Scientist: Let's put both chains down first. The target is an OB domain-containing protein from Verrucomicrobiota: MPNAARQDKVTAVSANTLTDIRNIRLKKAEALRAAGLNPYPSRSQRTHYVKPILEDFTKFDGQQVTVAGRLMSWRKQGALAFGHVQDQTGRIQLFLRRQLVQPTDAAVGNVGYNELNLLDLGDFIEATGKVVKTERGEISVLVEHLRLLTKAIRRG
The binder is a nanobody, and this is the starting design: QVQLVESGGGLVQAGGSLRLSCAASGRTSSIIAVGWFRQAQGKEREFVATIGLRSGRTYYTNSVKGRFTISRDDATNTVYLQMNSLKPEDTAIYYCAAAEPDFIADDVSVDEFDYWGQGTQVTVSS
Where does it sit?

Colleague: Along target strands that include R75, Q77, L80, F82, F95, R97, K130, V132, K133, T134 and L142, and on loops carrying A79, R98, Q99, L100, E135 and R136. So the site offers many positive charges, a nonpolar patch around F95 and V132, and one acid, E135. Most of the binder's contacts come from CDR3, with help from CDR1 and CDR2. Both chains are numbered sequentially from their first residue. Everything we say about binding is a prediction from modelled structures; nothing here has been measured.

Scientist: The first variant is P101E + I104V, both in CDR3. One edit swaps a rigid ring for an acid, the other trims a nonpolar side chain.

Colleague: With P101E + I104V the modelled interface improves, and this variant becomes the running best. P101 sat only loosely near the target's Q77, F82 and R136, whereas E101 forms a salt bridge with target R75. V104 still packs on F95, V132 and T134 and keeps its backbone hydrogen bond to R97, but loses I104's contact with L142. The new charge pair probably helps, though the edits came together.

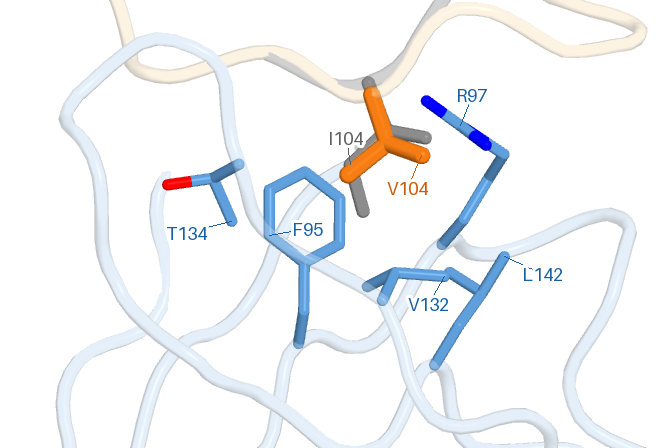
Close-up of I104V, with the old side chain gray, the new one orange, and target residues F95, R97, V132, T134 and L142 blue. Only one of the repeated predictions is pictured each time, with dashes for its possible hydrogen bonds; the text follows the consensus of the predictions, so the two can differ.

Scientist: Next is R57Q + E112M, in CDR2 and CDR3. Both edits replace a charged side chain with an uncharged one.

Colleague: The modelled interface deteriorates with R57Q + E112M, so the running best stays. E112 had a salt bridge with target R97 and packed on L80 and R97; M112 only packs on R97. R57 was just near target D61, and Q57 has no steady contact. E101 gains a hydrogen bond to Q77, but F103 loses its packing on E135 and V104 its backbone bond to R97. A likely reason is that methionine cannot answer R97's charge.

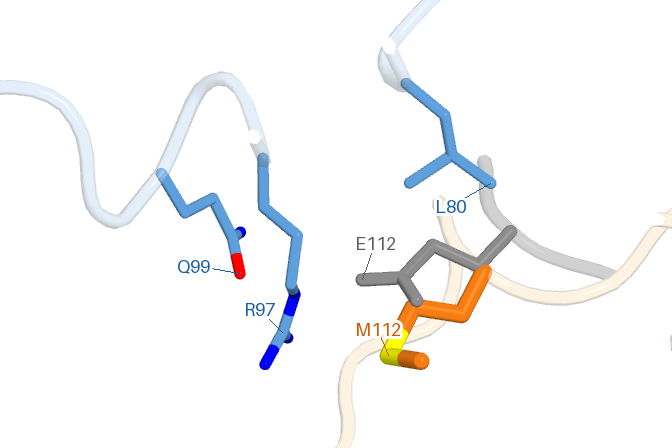
Close-up of E112M with target residues L80, R97 and Q99.

Scientist: What about F103Y + E112D? That adds a hydroxyl at 103 and shortens the acid at 112.

Colleague: F103Y + E112D improves the modelled interface and is carried forward as the running best. Y103 repeats what F103 did, pairing backbone to backbone with target E135 and packing on it. D112 keeps the salt bridge with R97 but gives up the packing on L80. Elsewhere, E101 and D107 gain backbone hydrogen bonds to R136 and R97, while D111 loses a salt bridge with R98 and V104 loses its backbone bond to R97 and its packing on T134. With gains and losses this mixed, the contacts don't settle which edit helps.

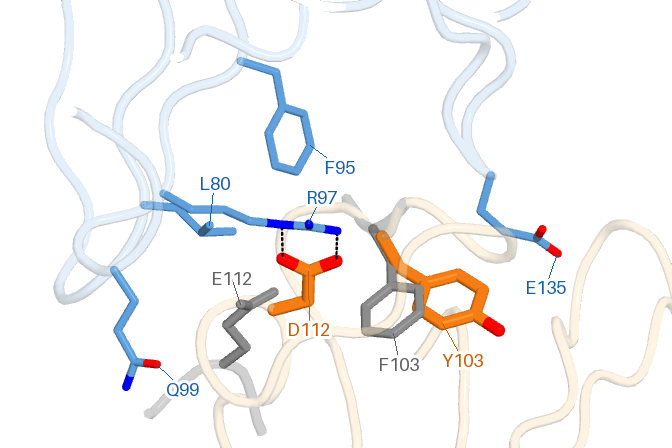
Close-up of E112D and F103Y with target residues L80, F95, R97, Q99 and E135.

Scientist: Now S55R + S109E, where two small polar residues become large charged ones, in CDR2 and CDR3.

Colleague: Here the modelled interface deteriorates sharply, and S55R + S109E is dropped. R55 does reach the target: its side chain hydrogen-bonds to the backbone of K133 and packs on K133 and E135. What goes is S55's side-chain hydrogen bond to E135. S109 packed on R97, while E109 packs on Q99 instead. D102 also loses its packing on F95, and D107 its salt bridge with K130. Putting arginine's positive charge beside K133 may be part of the cost.

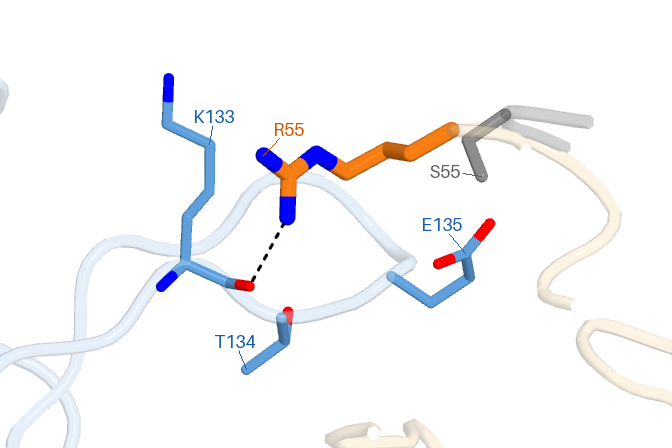
Close-up of S55R with target residues K133, T134 and E135.

Scientist: Then G52H + Y103K: a ring where CDR2 had no side chain, and a lysine for the CDR3 tyrosine.

Colleague: G52H + Y103K makes the modelled interface deteriorate severely, and the running best is unchanged. The model finds no reliable placement for this variant, so there are no new contacts to read. Before the edits, G52 sat close to target E135, and Y103 paired with that residue's backbone and packed on it. Histidine's bulk at 52 could crowd this spot, but the pair can't be separated.

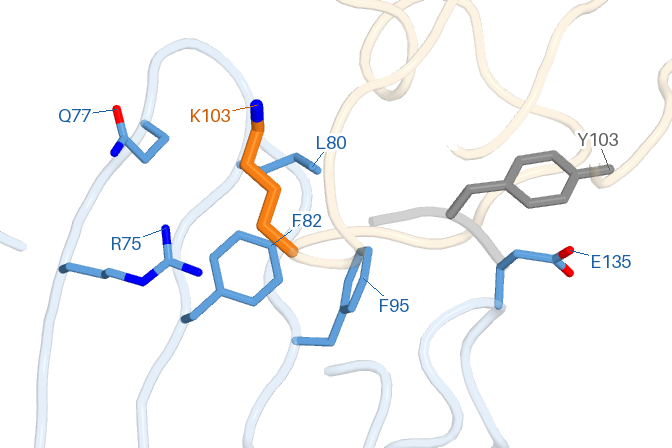
Close-up of Y103K laid onto the earlier design's pose, with target residues R75, Q77, L80, F82, F95 and E135.

Scientist: D102P + S109G, both in CDR3?

Colleague: A large loss: the modelled interface deteriorates far below the running best, which stays. D102 had been busy, packing on target F82, F95, T134 and R136, with side-chain hydrogen bonds to T134 and to the backbone of E135 and R136. S109 packed on R97. The variant has no dependable pose. Proline has no carboxylate to replace those hydrogen bonds, which is a plausible reason.

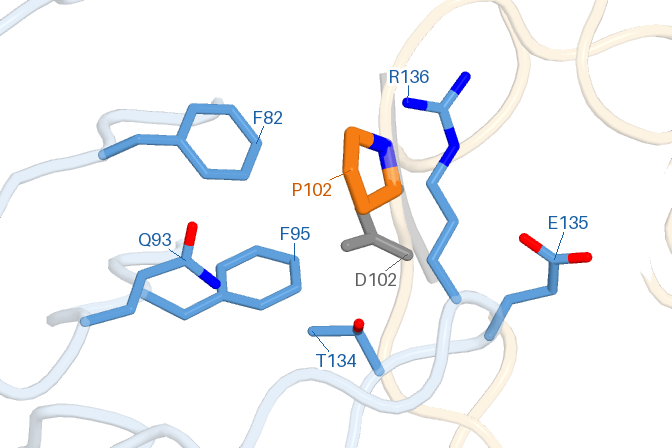
Close-up of D102P with target residues F82, Q93, F95, T134, E135 and R136.

Scientist: G52A + G56A is gentler, just a methyl group added at two CDR2 glycines.

Colleague: With G52A + G56A the modelled interface improves, giving a new running best. Neither alanine makes much direct contact: A52 stays loosely near target E135, and position 56 has no steady contact before or after. Around them, S55 loses its side-chain hydrogen bond to E135, but two like-charge approaches disappear, R54 near target R136 and D106 near target D61. Relief from that repulsion may outweigh the lost bond.

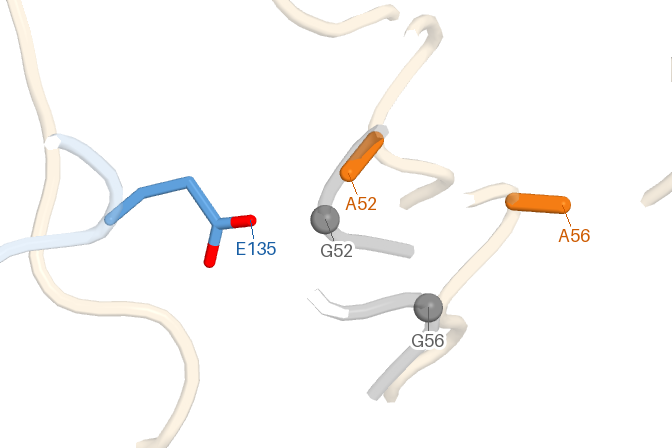
Close-up of G52A and G56A with target residue E135.

Scientist: V34M + A105T, then: a larger nonpolar residue in CDR1 and a small polar one in CDR3.

Colleague: The modelled interface deteriorates, so V34M + A105T is set aside. Yet T105 gains contacts, with a side-chain hydrogen bond to the backbone of target K133 and packing on T134 and E135, where A105 was only near E135. A52 now packs on E135, Y103 hydrogen-bonds to E135 and V104 packs on R97. Position 34 has no steady contact either way. The contacts don't explain this result.

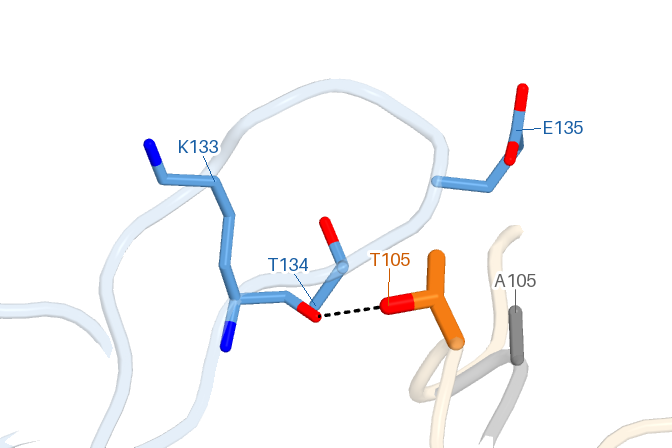
Close-up of A105T with target residues K133, T134 and E135.

Scientist: A105T comes round again in A56G + A105T, this time with position 56 returned to glycine.

Colleague: This variant also makes the modelled interface deteriorate, and the running best holds. T105 again bonds to K133, now through both its backbone and its side chain, and packs on T134 and E135. A52 packs on E135 and S55 recovers its hydrogen bond there. Position 56 still touches nothing steadily. Once more the added contacts fail to account for the ranking. A105T is common to both variants, which casts suspicion on it without proving the case.

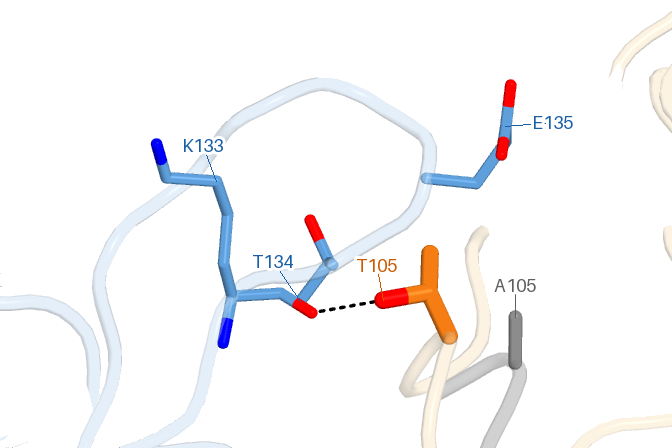
Close-up of A105T, paired here with A56G, with target residues K133, T134 and E135.

Scientist: A105F + D112V puts a big aromatic at 105 and removes the acid at 112.

Colleague: The modelled interface deteriorates sharply with A105F + D112V, so nothing carries forward. D112's salt bridge with target R97 is gone, and V112 sits only loosely near L80. F105 gains nothing over A105. D107 loses its salt bridge with K130 and E101 its backbone bond to R136, while S109 trades packing on R97 for a hydrogen bond to it. Valine's lack of charge beside R97 is a reasonable suspect.

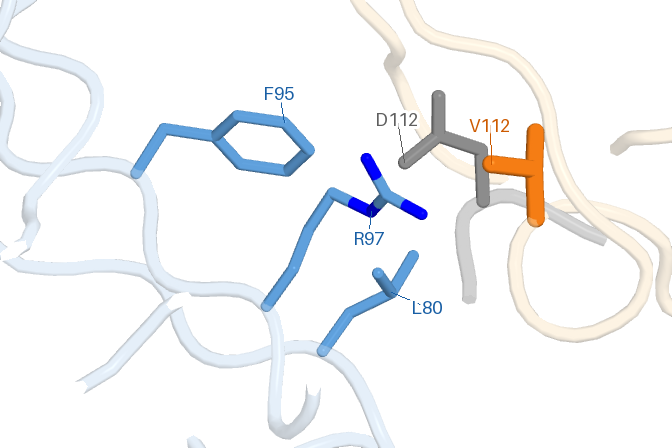
Close-up of D112V with target residues L80, F95 and R97.

Scientist: E101F + Y103F gives CDR3 two phenylalanines.

Colleague: It costs a great deal: the modelled interface deteriorates far below the running best. F101 still packs on target Q77 and F82 and keeps the backbone bond to R136, but E101's salt bridge with R75 is lost. F103 keeps Y103's listed contacts with E135, and A52 and S55 even gain contacts there. The missing charge pair with R75 is the clearest candidate.

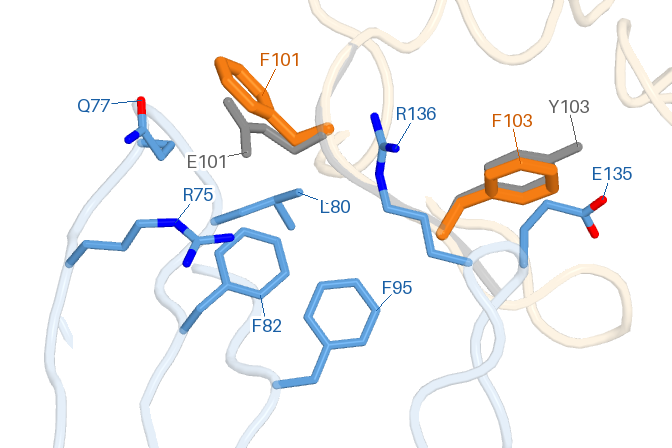
Close-up of E101F and Y103F with target residues R75, Q77, L80, F82, F95, E135 and R136.

Scientist: And E101R + D102R, reversing two neighbouring charges?

Colleague: E101R + D102R leaves the modelled interface much deteriorated, and the running best stands. E101 was paired with target R75, and D102 packed on F82, T134 and R136 while hydrogen-bonding to T134 and the backbone of E135 and R136. No trustworthy pose replaces that. Arginines facing R75 and R136 would probably repel them.

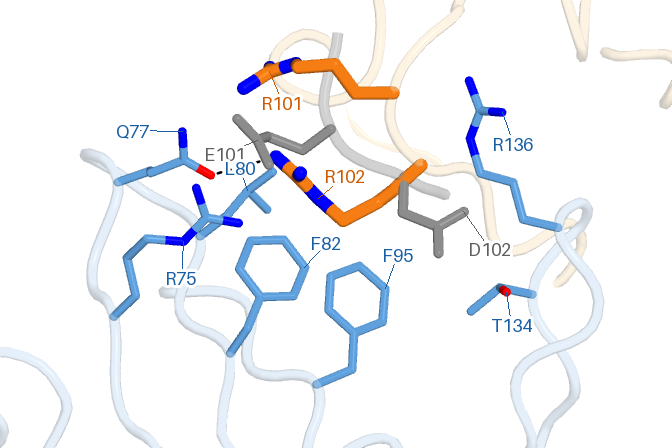
Close-up of D102R and E101R with target residues R75, Q77, L80, F82, F95, T134 and R136.

Scientist: I32N + D111N brings asparagine into CDR1 and CDR3.

Colleague: Another steep drop: the modelled interface deteriorates, and the edits are not kept. I32 packed on target R136. D111 packed on A79, R97 and Q99, and its side chain hydrogen-bonded to the backbone of R98 and Q99. The variant's pose is too uncertain to say what survives. Asparagine is about aspartate's size but lacks its negative charge, which may matter beside R97 and R98.

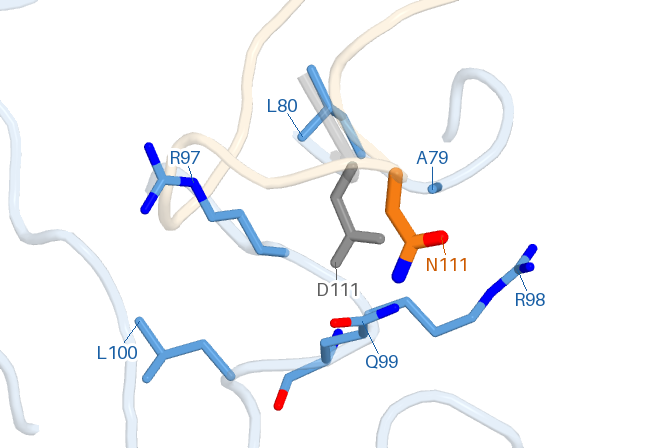
Close-up of D111N laid onto the earlier design's pose, with target residues A79, L80, R97, R98, Q99 and L100.

Scientist: Y103S + D111E keeps the acid at 111 but lengthens it, and shrinks the tyrosine.

Colleague: Y103S + D111E also makes the modelled interface deteriorate sharply, leaving the running best in place. The model gives no convincing pose. Serine lacks the ring that packed on target E135, and glutamate may be too long for D111's place by A79, R97 and Q99. Which edit does the harm remains open.

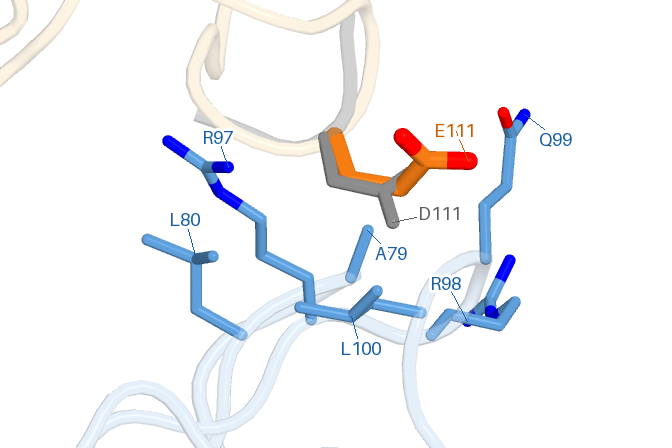
Close-up of D111E laid onto the earlier design's pose, with target residues A79, L80, R97, R98, Q99 and L100.

Scientist: Y103F + V104R?

Colleague: Far worse than the running best: the modelled interface deteriorates and the placement becomes unreliable. V104 packed on target F95 and V132, both nonpolar. Arginine's charge is probably poorly suited there, and F103 was already present in the starting design, though the pairing prevents a firm verdict.

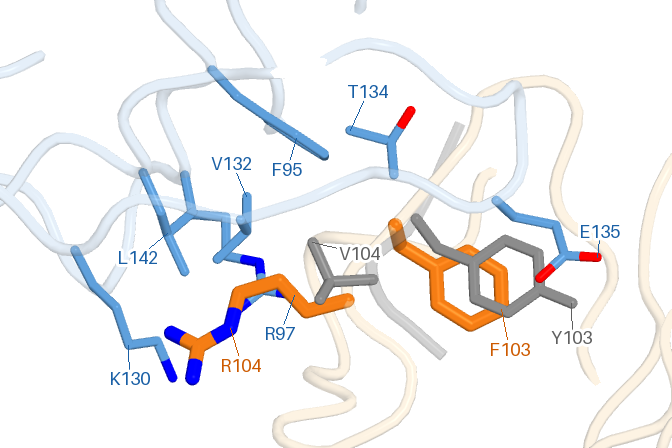
Close-up of V104R and Y103F laid onto the earlier design's pose, with target residues F95, R97, K130, V132, T134, E135 and L142.

Scientist: S55D + Y103L, in CDR2 and CDR3?

Colleague: The modelled interface deteriorates heavily with S55D + Y103L, again without a credible pose, so the running best is retained. S55 lay close to target E135, and Y103 packed on it and paired with its backbone. An aspartate at 55 would bring a second negative charge near E135, a likely penalty.

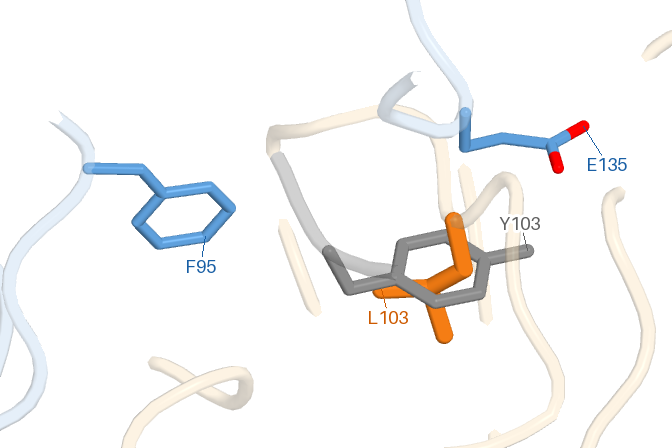
Close-up of Y103L laid onto the earlier design's pose, with target residues F95 and E135.

Scientist: So which design comes out on top?

Colleague: The one carrying P101E, I104V, F103Y, E112D, G52A and G56A. Its modelled interface improves greatly on the start, and its predicted pose is confident. The sequence is: QVQLVESGGGLVQAGGSLRLSCAASGRTSSIIAVGWFRQAQGKEREFVATIALRSARTYYTNSVKGRFTISRDDATNTVYLQMNSLKPEDTAIYYCAAAEEDYVADDVSVDDFDYWGQGTQVTVSS

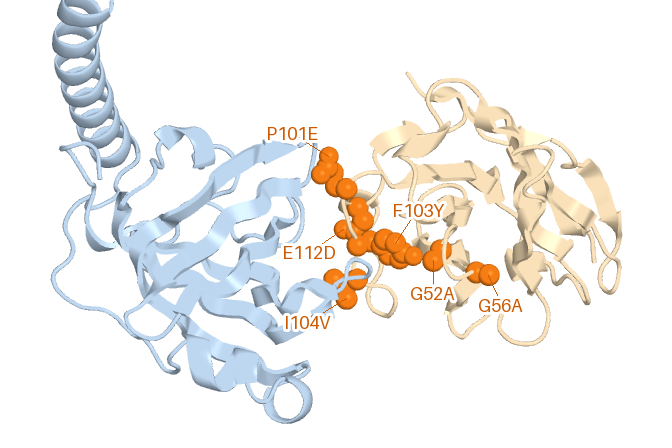
The whole final complex, with the target pale blue, the binder pale orange, and the side chains that differ from the start shown as orange spheres.

Scientist: What does this target want from a binder, then?

Colleague: The predictions favor an acidic CDR3 against the target's basic strands. E101 pairs with R75, and both phenylalanine and arginine there come with large losses. D112 pairs with R97; glutamate can too, but variants with methionine or valine fall back. D107, never edited, pairs with R97 and K130. D102 and D111 seem to need aspartate itself, since every replacement tried fails, always alongside another edit.

Between those acids, position 104 suits a modest nonpolar side chain against F95 and V132, and arginine looks like one to avoid. Position 103 favors an aromatic: tyrosine is in the best design and phenylalanine in the start, while lysine, serine and leucine appear only in variants that fail. Keep 105 small, as threonine and phenylalanine both accompany losses.

Near E135, CDR2 favors small residues at 52 and 55, and R57 forms a salt bridge with E135 in the final model. I32 packs on R136, and the one variant that changes it does badly. Above all, avoid placing positive charge against the target's arginines, and don't count contacts alone: A105T adds them and still ranks lower. Most edits were tested in pairs, so these remain leanings rather than rules.